# Reading the interface between a minibinder and GroES

The starting design is a 79-residue minibinder that the model cannot place against its target with any confidence. That target is the bacterial co-chaperonin GroES.

Target sequence: MKVKPLGERLLIKPIIEEKKTAGGIVLPDAAKEKPMKAEIVEVGKLPEDCQLKVGDKVIYNKYSGTEIKIDDEDYIIIDVSDILAKIEE

Starting binder sequence: SNPLEMVEVPIDPGGKARIHFFVRYARKAERAIEFVDELIEVAKKEPEYRKYLRNFEDARRQLMRIYERLKKKEEEENQ

Structure prediction before any mutation:
């Protein structure tokens, strides 16, 4: 991976798995900002109190961040503050 | 900037599966509470998830305390 997010940002790759969460939890789909799953593929300069690292599975709200395409694959550059949760298995 | 508040929701009392909510702003806490409220409704309806109901309710209470703290702080900062 050659893209490095700047500042308190992450590069995430959306996970398209219908109705099934990482860890077996169904994501609610009635929320105003629909929750989505992704995997962290690169990290910028994260806050000291942030536990996120490459390989973590995270939940973010749809339409957060900026979509980019790398080698015909879809990624998102997103601020840490826009990550809703991490799924630890 | 605001500290990153974290709420851990264990899914398996004896296991390792967890959801960690990351909250820095009152609006994000509100979104996390909405997420947890939907999980509570799922847990009431689905036997597979019923065993997590108390965990989800505990997380909601913790998120509500965080929400109230952040909202008060943000109101003071906007004065």
């Amino acid at each position: 991976m050659k893209v490095k997010p700047l500042g308190e940002r992450l590069l995430i790759k959306p996970i398209i798995e219908e109705k099934k969460t990482a860890g077996g939890i169904v994501l609610p789909d009635a929320a105003k900002e629909k929750p989505m799953k992704a995997e962290i593929v690169e990290v910028g300069k994260l806050p000291e109190d942030c536990q996120l690292k490459v390989g973590d599975k995270v939940i973010y709200n749809k339409y957060s961040g900026t979509e980019i395409k790398i080698d015909d694959e879809d990624y998102i550059i997103i601020d840490v503050s826009d990550i809703l949760a991490k799924i630890e298995e | 900037s605001n500290p990153l508040e974290m709420v851990e929701v264990p899914i398996d009392p004896g296991g390792k599966a967890r959801i960690h909510f990351f909250v820095r702003y009152a609006r994000k806490a509100e979104r996390a509470i909405e997420f947890v409220d939907e999980l509570i409704e799922v847990a009431k309806k689905e036997p597979e998830y019923r065993k997590y109901l108390r965990n989800f309710e505990d997380a909601r209470r913790q998120l509500m305390r965080i929400y109230e703290r952040l909202k008060k702080k943000e109101e003071e900062e906007n004065q």

All structures and binding effects described here come from computation, and none is a laboratory measurement. Each step applies one or more binder mutations to the working design, meaning the best variant so far, and is judged against it.

## The binder's second strand and first helix

Step 1: with no reliable contacts known for loop residue K16 or strand residue R18, what does K16E+R18K do?

Predicted binding is essentially unchanged. The binder still has no settled position, so there are no contacts to interpret, and the start remains the working design.

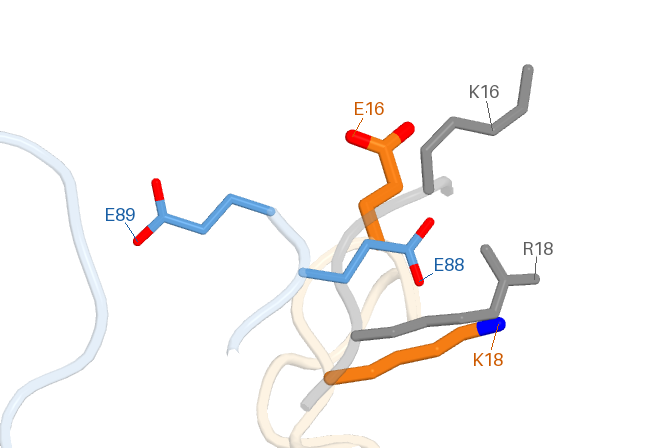
R18K and K16E beside target E88 and E89, with old side chains in gray, new ones in orange and target residues in blue. Only one of the repeated predictions is pictured each time, with dashes for its possible hydrogen bonds; only those that persist from model to model count as bonds in the text.

Step 2: strand residue H20 and helix residue L39 also lack defined partners, so how does H20I+L39N fare?

Predicted binding is greatly improved, and both mutations are carried forward. The binder now docks convincingly. I20 forms a backbone hydrogen bond with target K86 and rests against E88, while N39 lies against target I25 and V26 and hydrogen-bonds to the V26 backbone. Leucine's side chain cannot make such a bond, which may explain the gain, although this step does not separate the mutations.

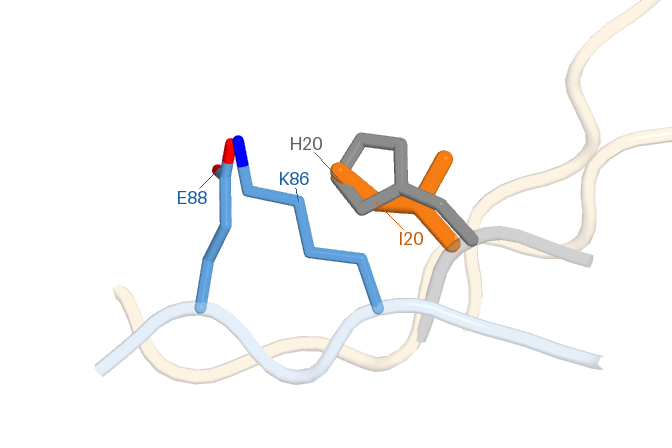
H20I with target K86 and E88.

Step 3: helix residue K28 hydrogen-bonds to the backbone of target S81 and I83 and touches L84. What follows from K28Q?

Predicted affinity rises, and Q28 joins the working design. Glutamine keeps the bond to target S81 and settles against that residue. Binder R31 gains a salt bridge to target D82, while binder F35 leaves target P28. Removing a neighboring positive charge plausibly helps the arginine reach its acidic partner.

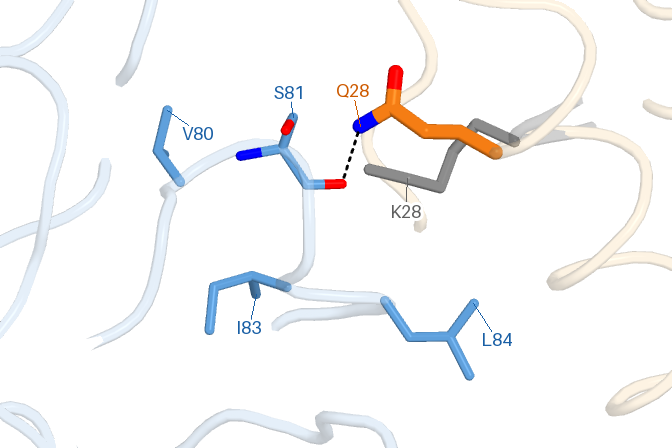
K28Q with target V80, S81, I83 and L84.

Step 4: Q28 bonds to target S81, R31 pairs with target E33 and D82, and Y49 in the second helix covers target G24 and V26. What about Q28R+R31I+Y49S?

Predicted affinity falls sharply. R28 takes over the salt bridge to target D82, but I31 can only lean on target E33 and L84. S49 hardly reaches target G24, and binder I11 loses that residue too. These losses seem to outweigh a new backbone bond between binder F22 and target L84.

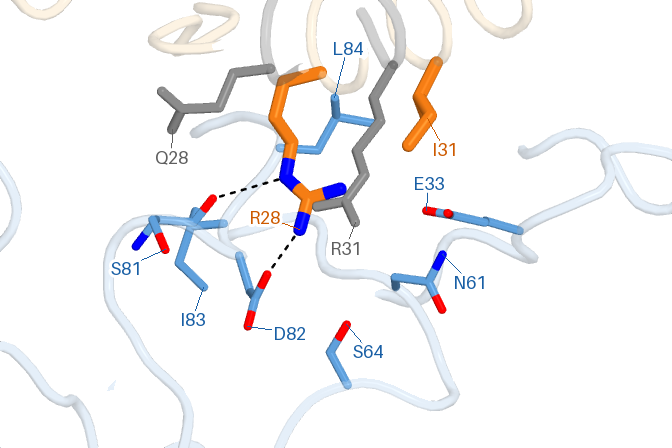
Q28R and R31I with target E33, S81, D82 and L84.

Step 5: R18 meets target E88 through both a backbone bond and a salt bridge, I20 contacts target K86 and E88, and helix residue E38 touches target P28. How does R18Y+I20S+E38Y compare?

Predicted binding is reduced. The strand's backbone bonds survive and Y38 reaches target V26 as well as P28, but Y18 makes no salt bridge and S20 no longer touches target E88. A looser hold on that glutamate is a likely cause.

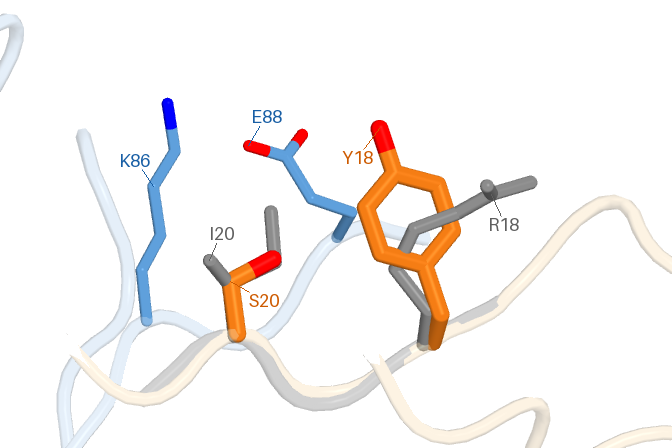
R18Y and I20S with target K86 and E88.

## Around the target's G24 loop

Step 6: loop residue L4 contacts target D49, loop residue I11 lies along target G24 and I25, and strand residue I19 also touches target I25. What does L4K+I11T+I19Y bring?

Predicted binding is greatly reduced, and the binder can no longer be placed reliably. Polar threonine and bulky tyrosine may disturb the hydrophobic fit around target I25, but no single mutation can be blamed.

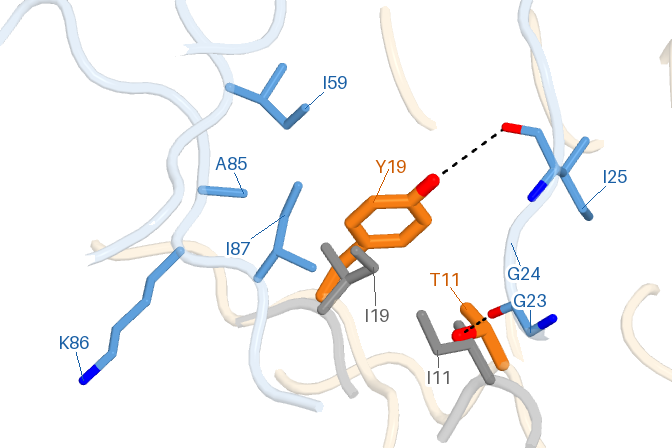
I19Y and I11T with target G24, I25, A85 and I87.

Step 7: E38 rests against target P28. Does E38M make a difference?

Predicted binding is about the same, so E38 stays. Methionine keeps target P28 and extends to A31 and P35. The contacts do not explain why this wider nonpolar reach brings no benefit.

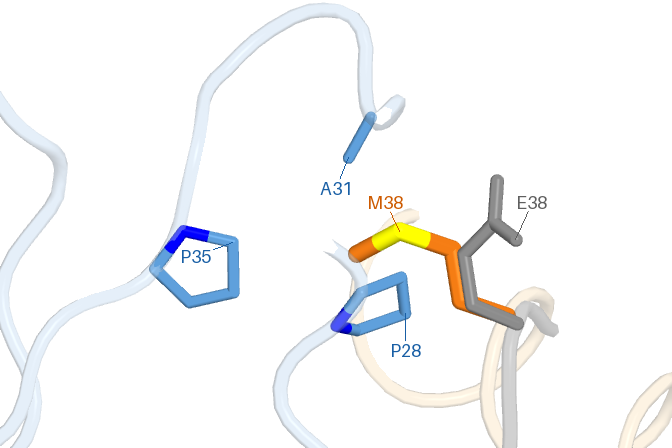
E38M with target P28, A31 and P35.

Step 8: the Y49 ring lies across target G24 and V26. What is the effect of Y49N alone?

Predicted affinity falls. Asparagine hydrogen-bonds to the backbone of target G24 but gives up the ring's packing. Binder I11 loses its backbone bond to that glycine, and neither it nor binder Y52 still presses against it. The broad ring probably helps hold the target loop where its neighbors can engage it.

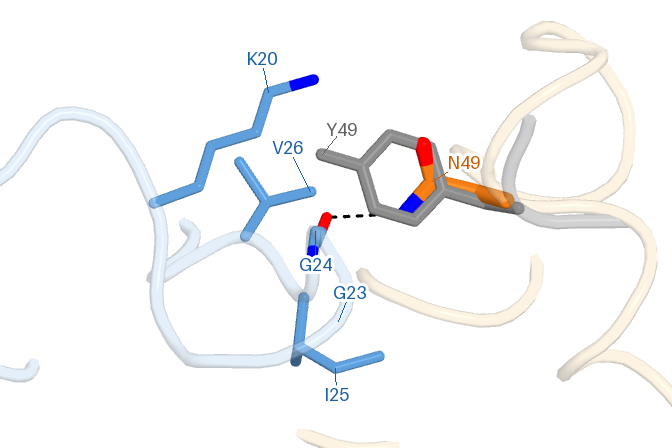
Y49N with target G23, G24, I25 and V26.

## Along the target's C-terminal strand

Step 9: strand residue F21 sits against target L84 and A85. How does F21I turn out?

Predicted binding is effectively unchanged, and F21 is retained. Isoleucine only grazes the same residues, and binder F35 loses target L27. Close packing at position 21 therefore seems to contribute little.

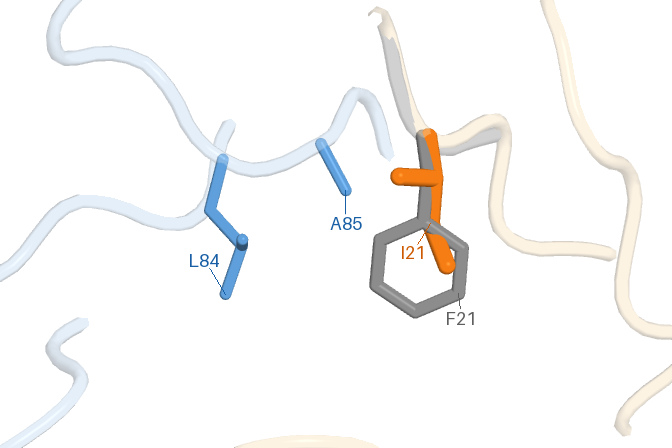
F21I with target L84 and A85.

Step 10: I20 bonds to the backbone of target K86 and touches E88. What happens with I20E?

There is a large fall in predicted affinity. The backbone bond persists, but E20 puts a negative charge beside target E88, which loses its salt bridge to binder R18. Repulsion is the likely explanation. Farther away, binder I11 also lets go of target G24.

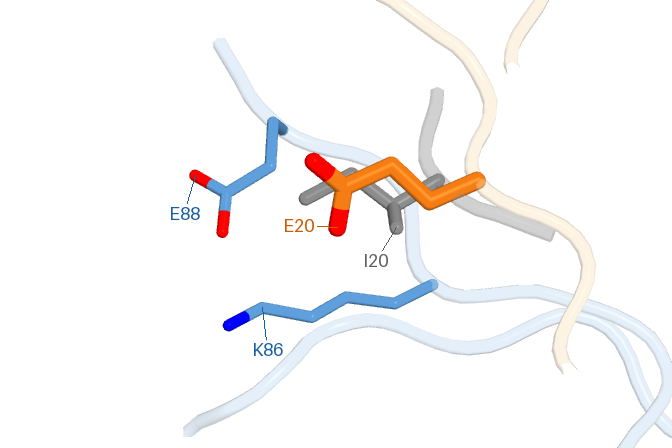
I20E with target K86 and E88.

Step 11: L4 touches target D49 and bonds to it through its own backbone, while I19 meets target I25. Where does L4H+I19L lead?

It leaves predicted binding about unchanged, and neither mutation is kept. H4 adds a hydrogen bond to target D49 and contact with P47, while L19 touches target I25 and A85. Both replacements appear to preserve the roles of the old residues.

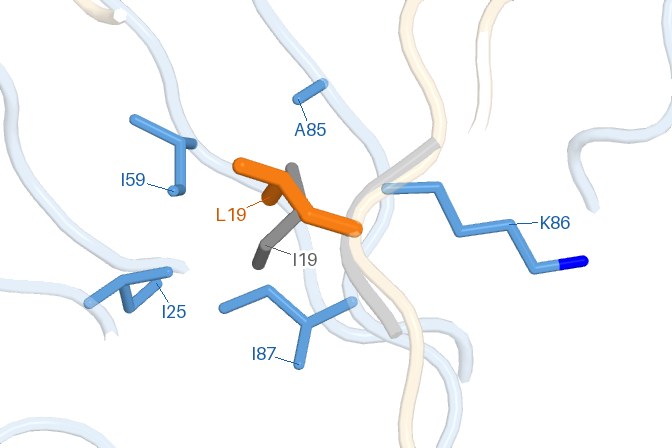
I19L with target I25, I59, A85 and I87.

## The binder's loops and helix faces

Step 12: strand residue F22 lies against target L52 and K86, loop residue R24 pairs with target D49, and helix residue R27 just brushes target E33. What does F22L+R24W+R27T do?

Predicted binding is improved, and all three mutations enter the working design. L22 keeps target L52 and forms a backbone bond with L84. W24 trades the salt bridge for contact with target P47, C50 and V80, while T27 has no lasting partner. Longer strand pairing and a large ring on a nonpolar patch could both contribute.

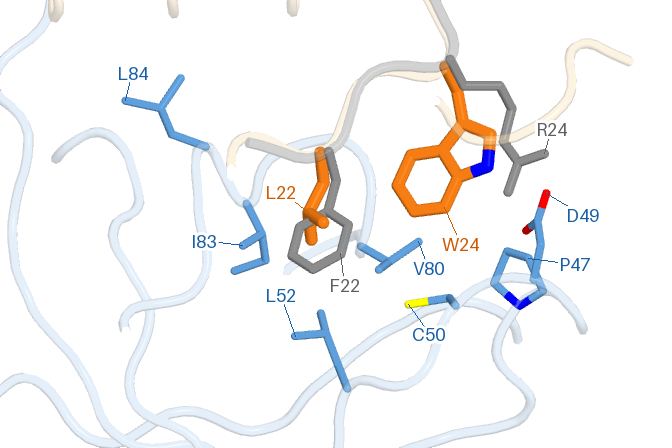
R24W and F22L with target P47, D49, C50, L52, V80 and L84.

Step 13: K16 grazes target E88, F35 in the first helix spans target L27, P28, P35, I59 and L84, and Y52 in the second covers target G23 and G24. How does K16A+F35I+Y52N fare?

Predicted binding is roughly unchanged, so the working design stands. I35 contacts target I25, P28 and P35, while A16 and N52 scarcely reach the target. New contacts elsewhere, including a bond from binder Q28 to the target I83 backbone, may offset the missing rings.

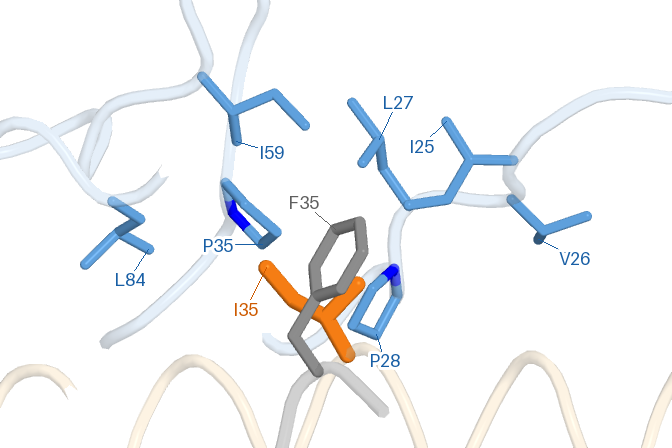
F35I with target I25, L27, P28, P35, I59 and L84.

Step 14: I11 has a backbone bond to target G24, R18 pairs with target E88, and Y49 rests on target G24 and V26. What comes of I11N+R18A+Y49R?

Predicted affinity falls steeply, and no dependable binding position remains. Disturbing the contacts with the target's loop and strand together probably removes too much support, though each mutation's share is unknown.

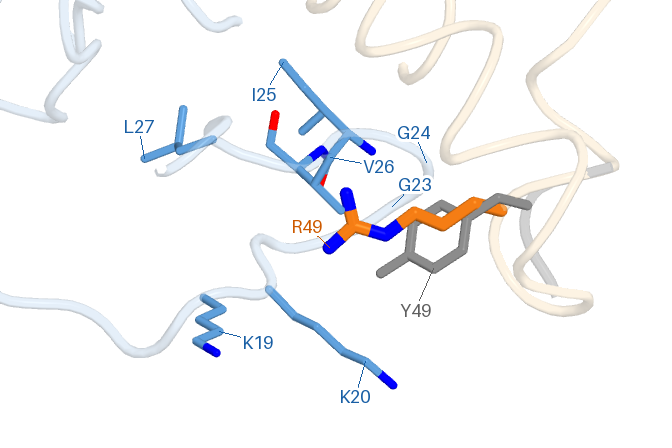
Y49R, laid onto the earlier design's pose, with target K20, G24 and V26.

Step 15: F21 touches target L84 and A85, and R31 forms salt bridges with target E33 and D82. What about F21Y+R31S?

Predicted binding is reduced. Y21 keeps the same partners, whereas S31 loses the salt bridges and only skims target N61 and L84. The missing charge is the likelier cause, although binder I11, I19 and E38 also lose packing against the target loop.

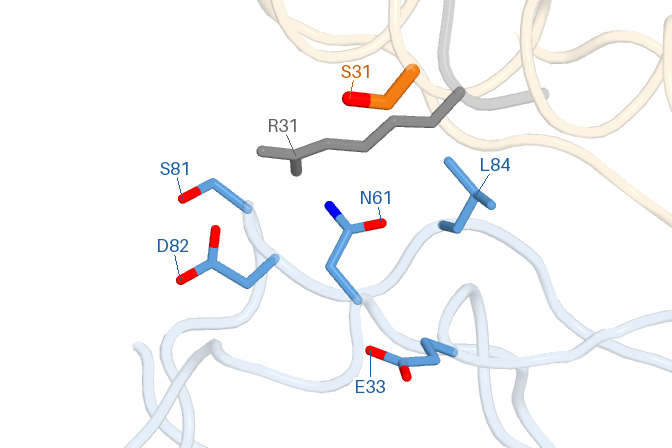
R31S with target E33, N61, D82 and L84.

## Near target D49 and E88

Step 16: L4 contacts target D49, and R18 engages target E88 with backbone and side chain alike. How does L4H+R18H compare?

A large reduction in predicted binding follows. H4 touches target D49 without the backbone bond, H18 retains only its backbone bond to target E88, and binder L22 loses its bond to target L84. Since L4H is tolerated in step 11, suspicion falls mainly on replacing arginine with the shorter, mostly neutral histidine.

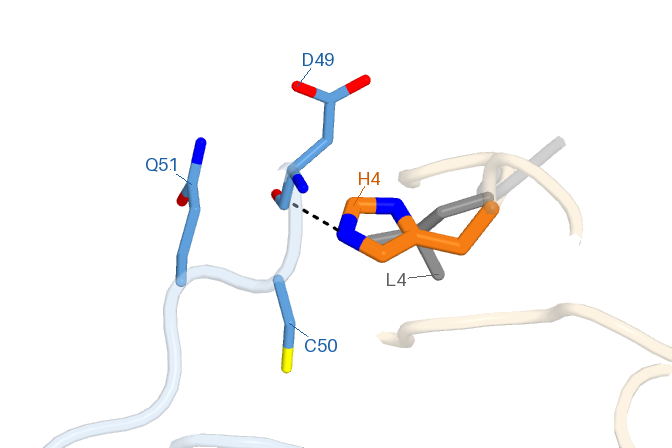
L4H with target D49, C50 and Q51.

Step 17: L4 sits by target D49, W24 covers target P47, C50 and V80, and helix residue I40 has no regular target partner. What does L4E+W24K+I40M bring?

Predicted affinity falls a long way. K24 forms a salt bridge with target D49 but leaves the nonpolar patch, E4 makes only glancing contacts, and M40 stays unengaged. Losing the ring and bringing an acid near target D49 may both be costly.

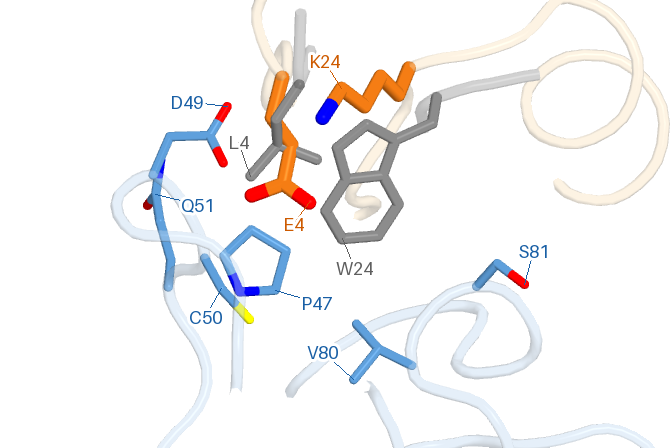
W24K and L4E with target P47, D49, C50 and V80.

Step 18: with L4 against target D49 and Y49 against target G24 and V26, what is the result of L4E+Y49L?

Predicted binding is strongly reduced. E4 keeps the backbone bond but places its negative charge close to target D49. L49 touches target G24 without reaching V26, and binder Y52 slips off that glycine. Repulsion and poorer coverage of the loop are both plausible causes.

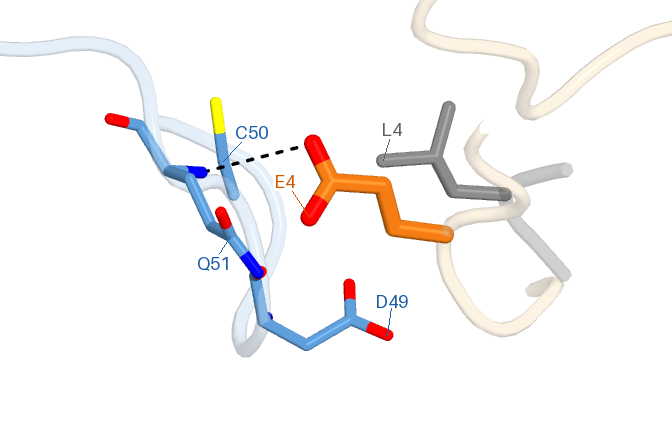
L4E with target D49, C50 and Q51.

Step 19: loop residue A17 lightly brushes target E88 and E89, while I20 contacts target K86 and E88. How does A17G+I20H turn out?

Predicted binding is practically unchanged, and the working design stays. G17 remains peripheral, and H20 keeps the backbone bond to target K86 while hydrogen-bonding to E88. Because histidine is the starting residue here, the result suggests that L39N supplies much of the gain in step 2, though the surrounding sequence differs.

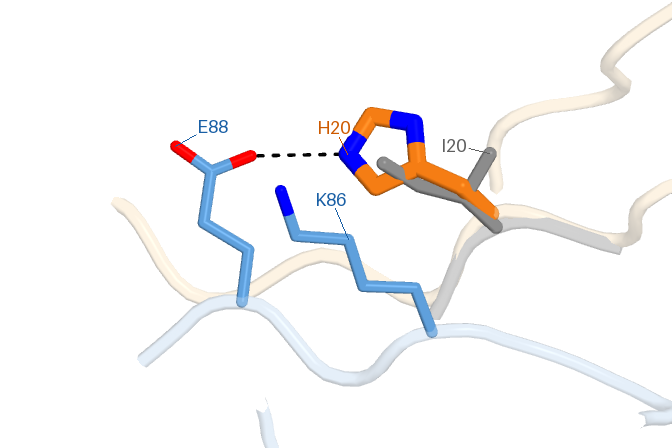
I20H with target K86 and E88.

## The whole interface

The best design overall comes from step 12. It carries H20I+F22L+R24W+R27T+K28Q+L39N, has a confidently modelled interface, and shows far better predicted binding than the start.

Final binder sequence: SNPLEMVEVPIDPGGKARIIFLVWYATQAERAIEFVDENIEVAKKEPEYRKYLRNFEDARRQLMRIYERLKKKEEEENQ

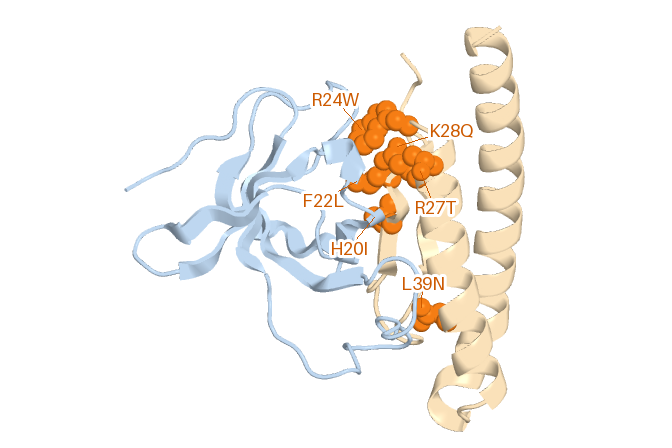
The final complex, with the target in pale blue, the binder in pale orange and side chains that differ from the start as orange spheres.

The predictions favor a binder strand whose positions 18, 20 and 22 pair with the backbone of target E88, K86 and L84. Arginine appears best at 18, where it adds a salt bridge. Position 20 accepts isoleucine or histidine, while 19 and 21 tolerate modest hydrophobic swaps. Leucine at 22 and tryptophan at 24 are favored together, with the ring over target P47, C50 and V80.

At the target's G24 loop, the favored binder residues are a hydrophobic I11, an aromatic Y49 and an N39 that bonds to the V26 backbone. In the first helix, neutral Q28 and positive R31 suit target S81, D82 and E33. The rings at binder positions 35 and 52 seem more replaceable.

The predictions argue against an acid at binder position 20, and probably at 4, since both face acidic target residues. They also disfavor losing the ring at 49 and, on the less direct evidence of combined mutations, losing the ring at 24 or the positive charge at 18 or 31.